The target is a cyclin-like domain-containing protein from an oomycete, and the sequence used may be just one domain of it. The binder is a 92-residue minibinder.

Target sequence: MKFKEELIVRRKGCDFIEKMSKALDLPKLAQISADYYFHRFYMRQSLVRYDKYLVSAACVLLASKVEESPKKIGYIAKEYISVRKSVEKDSVFAIQKHDQQKVAGRIISMEGVLLHTMAYDLTITHPYKFINEKVDRVVRLQRLSDEETKRQSGKIKQVAWSFLNDSAYTLACLRLDSNELAAGAVYLAGLYENYVPEDLCAEEAKAGHRTTTISIMK

Starting binder: GIEVFQLPGGNQLPKREKSDKLQLLLYDKDTNRSFFARGQNLYEALVKLKDIFERVYDISEEEARKILKKVLEALGVSPEEAEKIVDEIFKD

Computed backbone of the complex, before any changes:
């Protein structure tokens, strides 16, 4: 499969995970963890061999348990059927009758393949934990009043958080560690708010060590 | 059979004050069911597993007791101590 086609399939999988997560009322971090497990699975498995939507459902099942927001397997199966019918209106899946218990069994079996593929390593260090310190450092370089520092920090943190959410749709989590990903998100948030600390901007422009940030965008 | 994985420090939520010291992943090869819990110690993790058995899979107390006893035995706890610990978990 060509790289461009891979990115399309991965985006479709992440879109499906988002739709399922919203239907199941899962927290955002559980959705993001499911995205990370999806990308890890397909680092070692063929995108053609395993059905991306069934893998997505298995990632949602696993992430919901890992992020301590568990949902009944029957509920996951019900929402998988509903969401998949809506995204694949022209498919054989959309016209078939589905036994919810049988579908639940398929999701559980796929979760087993997912666990084996990841060698039972479920570890995720979410980059969000690094955002607060990095934003606070950047904003304090502006020597603003305490009130303006708090307001500006809030703006940049929210935008950086949004960039990190978007990065889960990409291969960034496979290429960068969590600290680098957070640094890139904060840098991009500063640019978006027309706010780049003088020393950060000059340092990064000269050294090129922020090429990681450009990779996140791509 | 039930495979028991004791995993290194796990996923950290942005606002979590303490990292959990123990992560347990259980995988039942016969049913492909998996159960995950984390805690500061084994007892806390097992109590959380009890909740997962019911909330995700509707596993009965009888089956849950058997699973937890097997987990404790796999982790090296004697059958007698495992039974005692399981009884304590279901007391609460």

The site combines helical target residues, including Lys65, Val66, Glu111 and Leu115, with two loop stretches, Glu68 to Lys72 and Tyr120 to His126. The binder lays three strands against the region around Val66, Tyr120 and Leu122, while its first helix meets Pro70. Nothing here is measured: the structures are predicted, and every change in binding is a judgment from how a model rates the interface.

## Mutant 1: Y27R and V56D

The binder's Tyr27, on strand 2, rests against the target's Gly112, Leu115 and Tyr120. Val56, on helix 1, touches Pro70 and makes a backbone hydrogen bond with Ile73. Computed binding goes down. The binder shifts, Arg27 retains only Gly112, and Asp56 just grazes Pro70 and Lys72. Both mutations put charge against nonpolar surface, so either could be responsible.

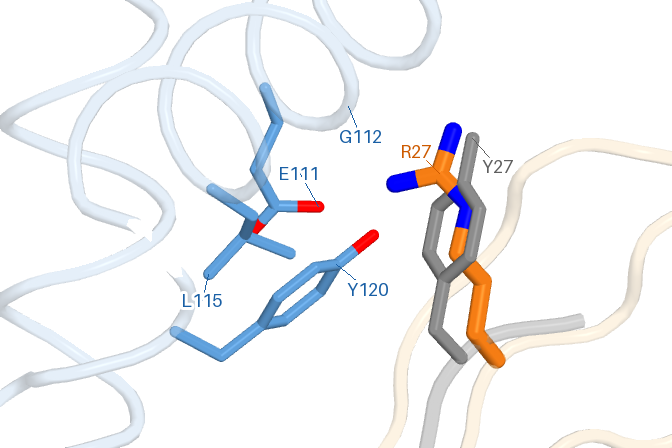
Y27R near the target's Gly112, Leu115 and Tyr120, with the old side chain gray, the new one orange and target residues blue. Here and below, any dashes link polar atoms that lie close in one sampled model; the text counts only contacts that most of the models share.

## Mutant 2: Q12N

Gln12, in a binder loop, only brushes the target's Ile124 and His126. Shortening it leaves computed binding about level. Asn12 makes the same faint contacts, so the extra methylene probably contributes little.

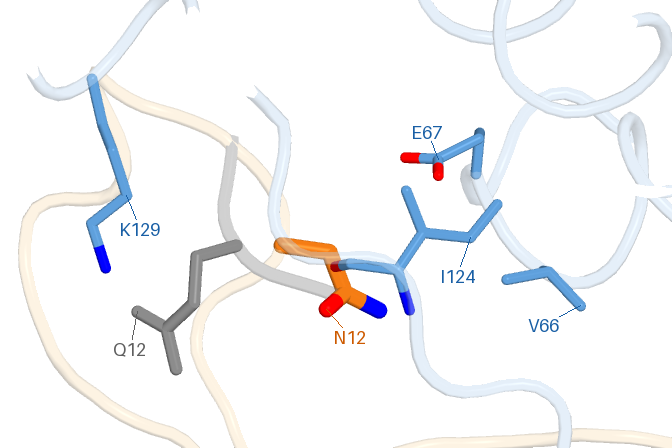
Q12N with the target's Val66, Glu67, Ile124 and Lys129.

## Mutant 3: F5Q

Phe5, on the binder's first strand, lies against the target's Tyr120. With glutamine there, computed binding goes down, and the model cannot place the binder reliably. A flexible amide is presumably a poor substitute for one aromatic ring meeting another.

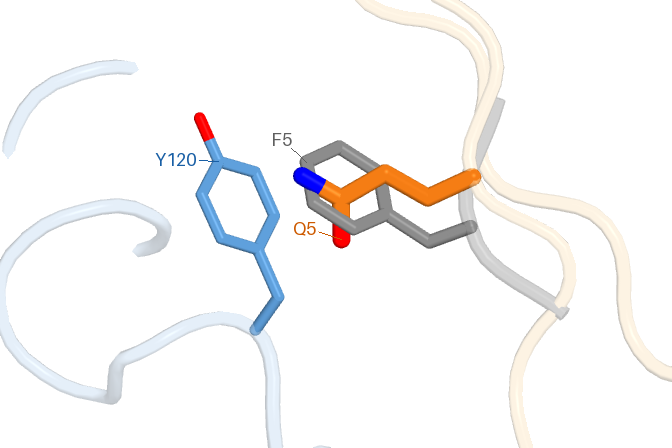
F5Q beside the target's Tyr120.

## Mutant 4: L7I and R16S

Of these two binder loop residues, Leu7 touches the target's Leu122 and Arg16 has no consistent partner. Computed binding hardly moves. Ile7 skims Tyr120 and Thr123, Ser16 stays free, and the binder's Asp58 adds packing against Lys72. Close contact between position 7 and Leu122 seems dispensable here.

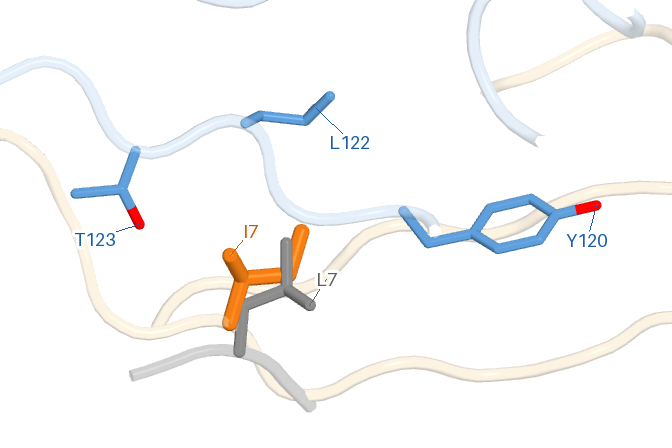
L7I with the target's Tyr120, Leu122 and Thr123.

## Mutant 5: P14I

The binder's loop residue Pro14 sits against the target's Tyr128. Computed binding goes down sharply, and no trustworthy arrangement of the complex emerges. Isoleucine is also nonpolar, so the likelier loss is proline's restraint on the loop backbone.

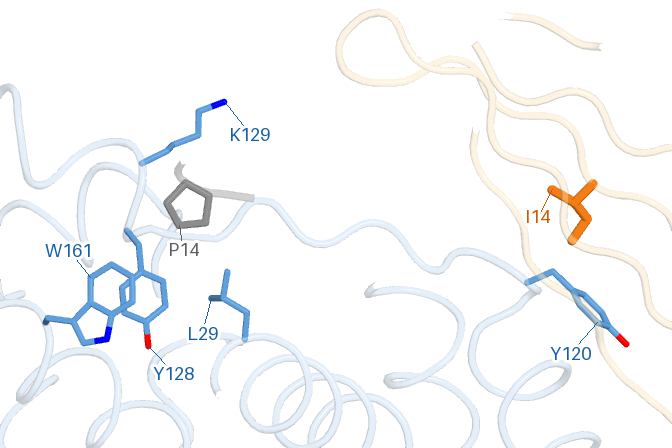
P14I, laid onto the earlier design's pose, near the target's Leu29, Tyr128 and Trp161.

## Mutant 6: L7I

This time the binder's Leu7, which contacts the target's Leu122, changes alone. Computed binding is essentially unchanged. Ile7 keeps that contact, although the binder's Leu13 leaves Leu29. Either isomer apparently supplies enough hydrophobic surface.

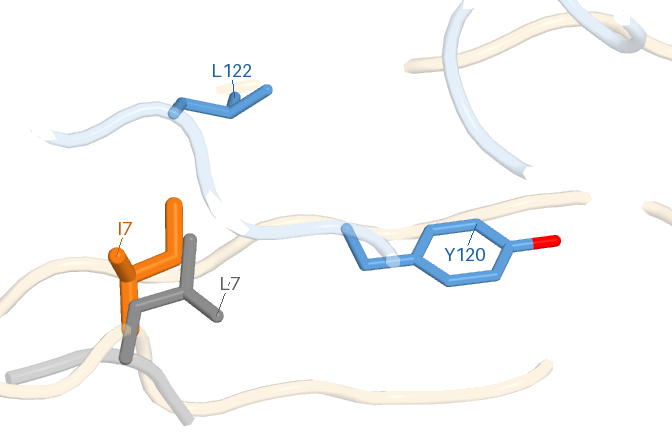
L7I with the target's Tyr120 and Leu122.

## Mutant 7: N32L

Asn32, on the binder's third strand, leans on the target's Ile108 and Ser109. Leucine sends computed binding down steeply and leaves the binder's placement uncertain. The contacts do not explain this, though asparagine may support a local backbone shape that leucine disfavors.

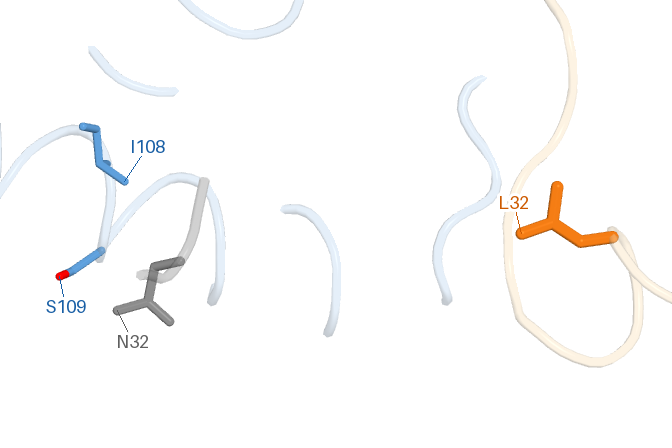
N32L, laid onto the earlier design's pose, beside the target's Ile108 and Ser109.

## Mutant 8: Y27M

The binder's Tyr27 spans the target's Gly112, Leu115 and Tyr120. With methionine, computed binding holds roughly steady. Met27 still covers Leu115 and Tyr120, suggesting that nonpolar reach matters more than the ring. The binder's Leu13 and Asn32 lose their contacts at no evident cost.

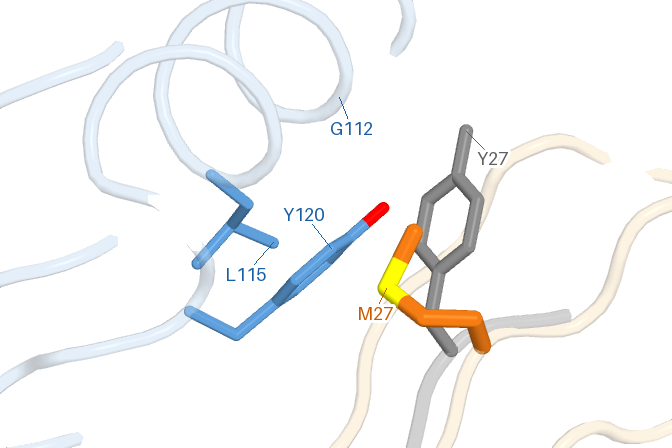
Y27M with the target's Gly112, Leu115 and Tyr120.

## Mutant 9: V56I

The binder's Val56, which touches the target's Pro70 and bonds to the Ile73 backbone, gains one carbon. Computed binding goes up. Ile56 contacts both Pro70 and Lys72, and Arg38 settles against Glu68, while the Ile73 bond and the Leu13 and Asn32 contacts disappear. The larger side chain probably fits the proline ring and the lysine's aliphatic stem better. V56I is carried forward in the best design so far.

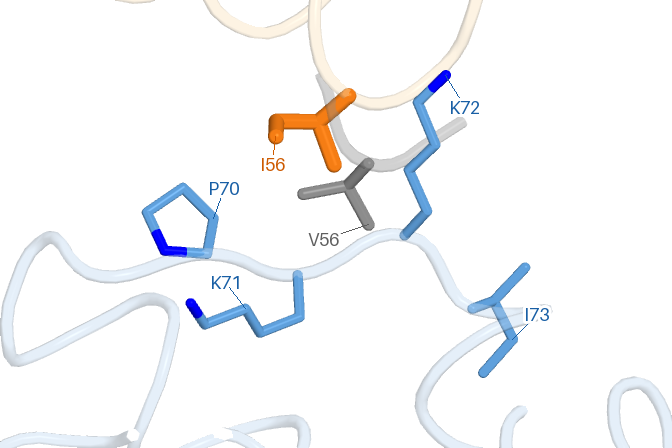
V56I against the target loop from Pro70 to Ile73.

## Mutant 10: Y27V and D58W

The binder's Tyr27 now touches the target's Leu115 and Tyr120, and its loop residue Asp58 forms a salt bridge with Lys72. The pair takes computed binding down. Val27 scarcely reaches its partners, and Trp58 lies against Lys72 without complementing its charge. Either loss could outweigh the contacts regained by the binder's Leu13 and Pro14.

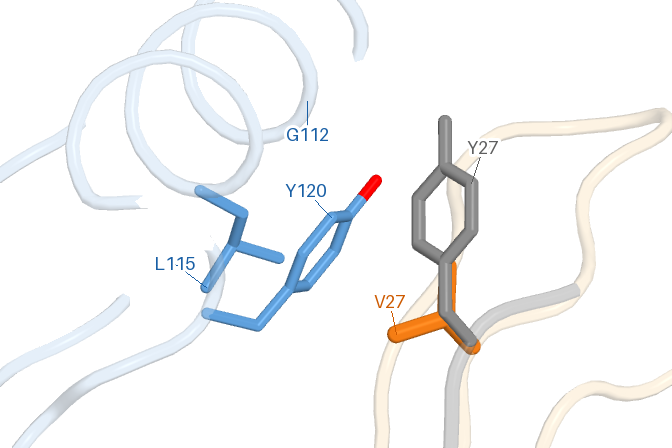
Y27V with the target's Gly112, Leu115 and Tyr120.

## Mutant 11: L13S and L75F

The binder's loop residue Leu13 grazes the target's Lys129, while Leu75, on helix 2, makes no lasting target contact. Computed binding goes up, and both mutations join the best design so far. Ser13 only brushes Leu29 and Phe75 stays off the interface, but Pro14 moves from Lys129 to Tyr128 and Arg16 gains a salt bridge with Glu68. The benefit may come from a resettled loop, though neither mutation can be credited alone.

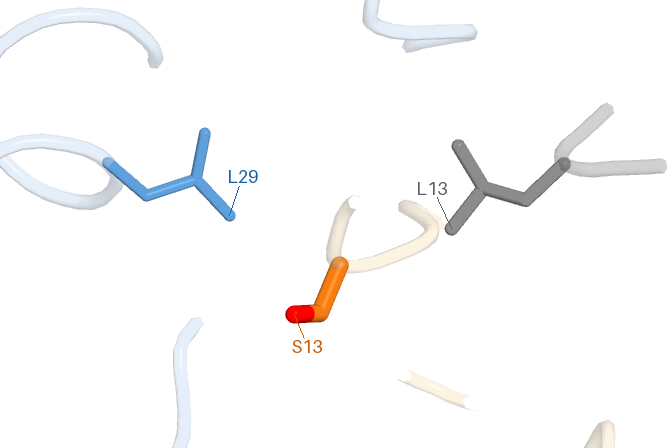
L13S near the target's Leu29, with the old binder laid onto the new pose.

## Mutant 12: G10L and I56T

Gly10, in a binder loop, lightly touches the target's Ile124, and Ile56 contacts Pro70 and Lys72. Computed binding goes down a long way. Leu10 finds no partner. Thr56 touches Pro70 and Lys71 and restores the Ile73 backbone bond, but the binder's Lys48 loses its salt bridge with Glu68 despite gains elsewhere. A smaller, polar residue at 56 may seat the helix less well, although losing glycine could also matter.

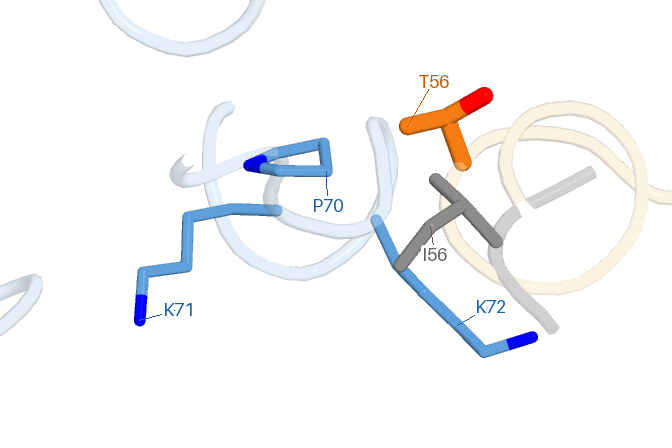
I56T with the target's Pro70, Lys71 and Lys72.

## Mutant 13: R33H and S34G

On the binder's third strand, Arg33 skims the target's Ile108, while Ser34 hydrogen-bonds to Lys65 through backbone and side chain, and also to Glu111. Here computed binding goes down heavily, with no dependable pose. Glycine removes the hydroxyl and may loosen the strand, making S34G the likelier cause, but it is not tested alone.

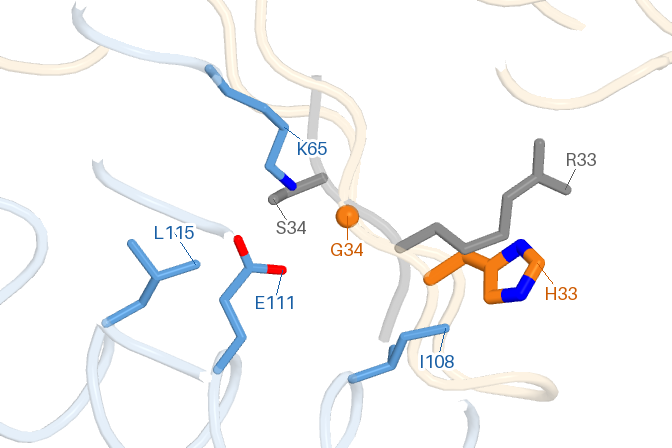
S34G and R33H with the target's Lys65, Ile108, Glu111 and Leu115.

## Mutant 14: R16N and I56K

The binder's Arg16 pairs with the target's Glu68, and Ile56 lies against Pro70 and Lys72. Together the mutations drive computed binding far down. Asn16 loses the salt bridge. Lys56 touches Pro70 and bonds to its backbone but gives up Lys72. A positive charge beside the target's Lys71 and Lys72 is plausibly unfavorable, and the lost ion pair may add to the cost.

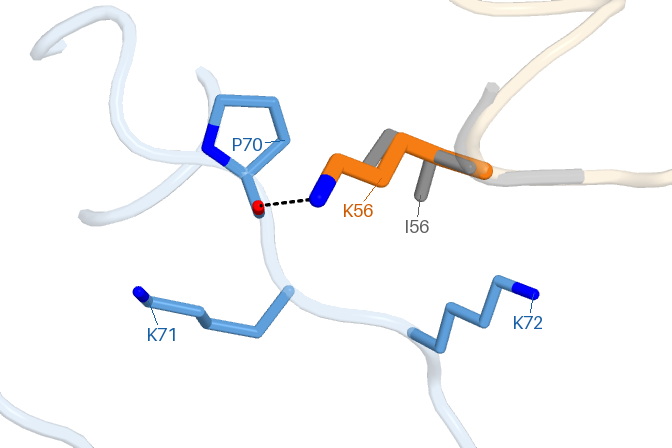
I56K with the target's Pro70, Lys71 and Lys72.

## Mutant 15: N11S and R38V

The binder's loop residue Asn11 touches the target's Val66 and Ile124 and bonds to the Ile124 backbone. Arg38, on strand 3, bonds to the Val66 backbone and forms a salt bridge with Glu68. Computed binding goes down. Ser11 bonds to Glu67 instead, and Val38 merely rests against Glu68. One new hydrogen bond probably cannot replace the polar links lost at both positions.

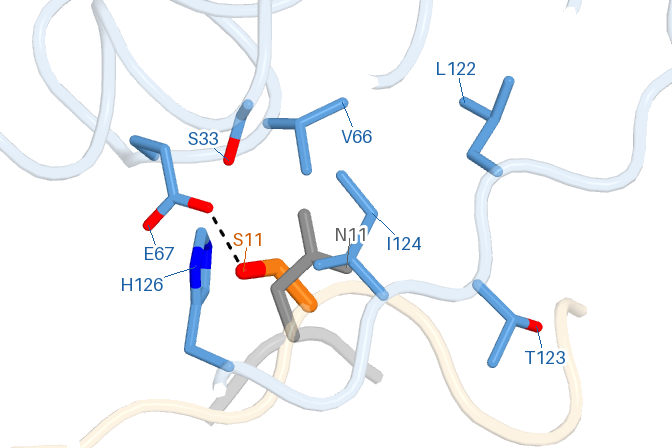
N11S with the target's Val66, Glu67, Ile124 and His126.

## Mutant 16: G10Y and Q40E

Both are binder loop positions: Gly10 brushes the target's Ile124, and Gln40 has no regular contact. Computed binding goes up, and the pair enters the best design so far. Neither new side chain engages the target, so the effect looks indirect. Asn11 trades Ile124 for a backbone hydrogen bond to Lys129, Gln12 bonds to the Ile124 backbone, and Pro14 leaves Tyr128. Glycine is evidently not required at 10, which casts more suspicion on I56T in mutant 12.

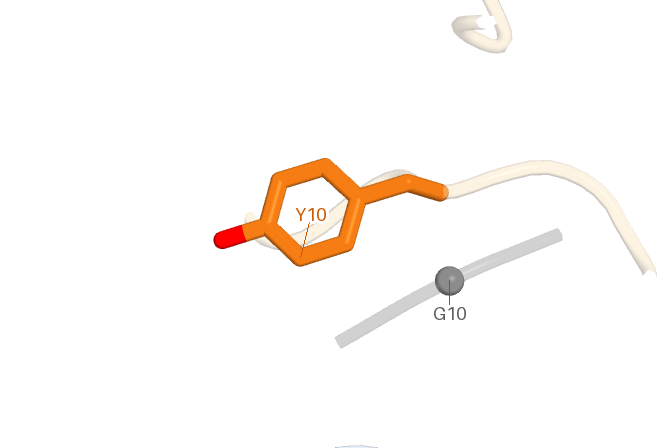
G10Y, with no target residue close enough to be drawn.

## Mutant 17: S13R and R38K

The binder's Ser13 now makes a backbone hydrogen bond to the target's Lys129, and Arg38 links the Val66 backbone and Glu68. With these replaced, computed binding goes down. Arg13 only grazes Thr125, and Asn11 and Gln12 lose their bonds to Lys129 and Ile124. Lys38 touches Glu68 but makes neither polar link. Charge alone seems not to reproduce arginine's interactions, though the disturbed loop could equally explain the decline.

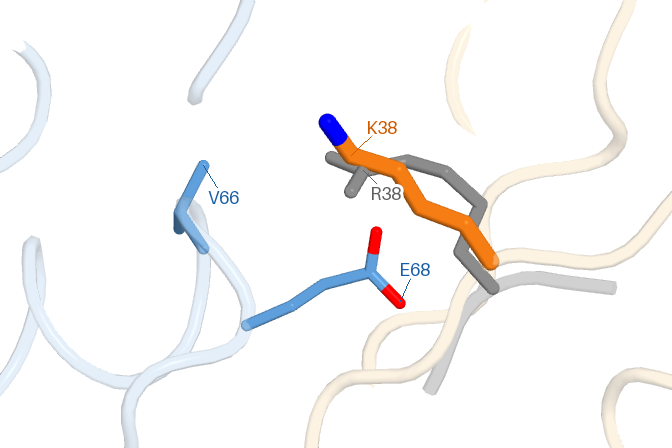
R38K with the target's Val66 and Glu68.

## What this target wants

The best design is mutant 16, carrying G10Y, L13S, Q40E, V56I and L75F. Its computed binding is far above that of the start, and its interface is predicted with confidence.

Final binder: GIEVFQLPGYNQSPKREKSDKLQLLLYDKDTNRSFFARGENLYEALVKLKDIFERIYDISEEEARKILKKVLEAFGVSPEEAEKIVDEIFKD

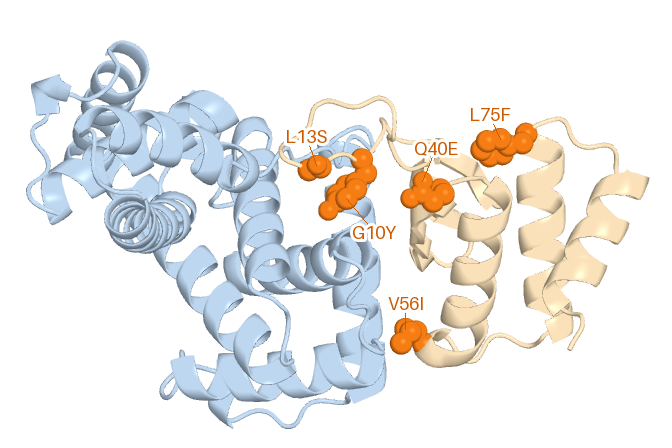
The final complex, with the target pale blue, the binder pale orange and side chains that differ from the start as orange spheres.

The predictions favor nonpolar cover for the target's Leu115, Tyr120 and Leu122, supplied by the binder's Phe5, Leu7, Leu25 and Tyr27, with Phe36 against Lys65 and Val66. Isoleucine serves at 7 and methionine at 27. Against the target's Pro70 and Lys72 they favor isoleucine at 56, the only gain traced to a single mutation.

Around these patches, the favored design keeps specific polar partners. The binder's Ser34 bonds to Lys65 and Glu111, Tyr57 to Lys65, and Arg38 to the Val66 backbone. Arg38 and Lys48 pair with Glu68, and Asp58 with Lys72. Binder residues 11 to 13 hydrogen-bond to Ile124, His126 and Lys129, an arrangement that seems sensitive to residues making no direct contact.

The predictions argue against glutamine at 5, isoleucine at 14 and leucine at 32, even though Pro14 and Asn32 end up without firm target contacts. On the weaker evidence of paired mutations, they also disfavor polar or charged residues at 56, arginine or valine at 27, and giving up Ser34, Arg38 or Asp58.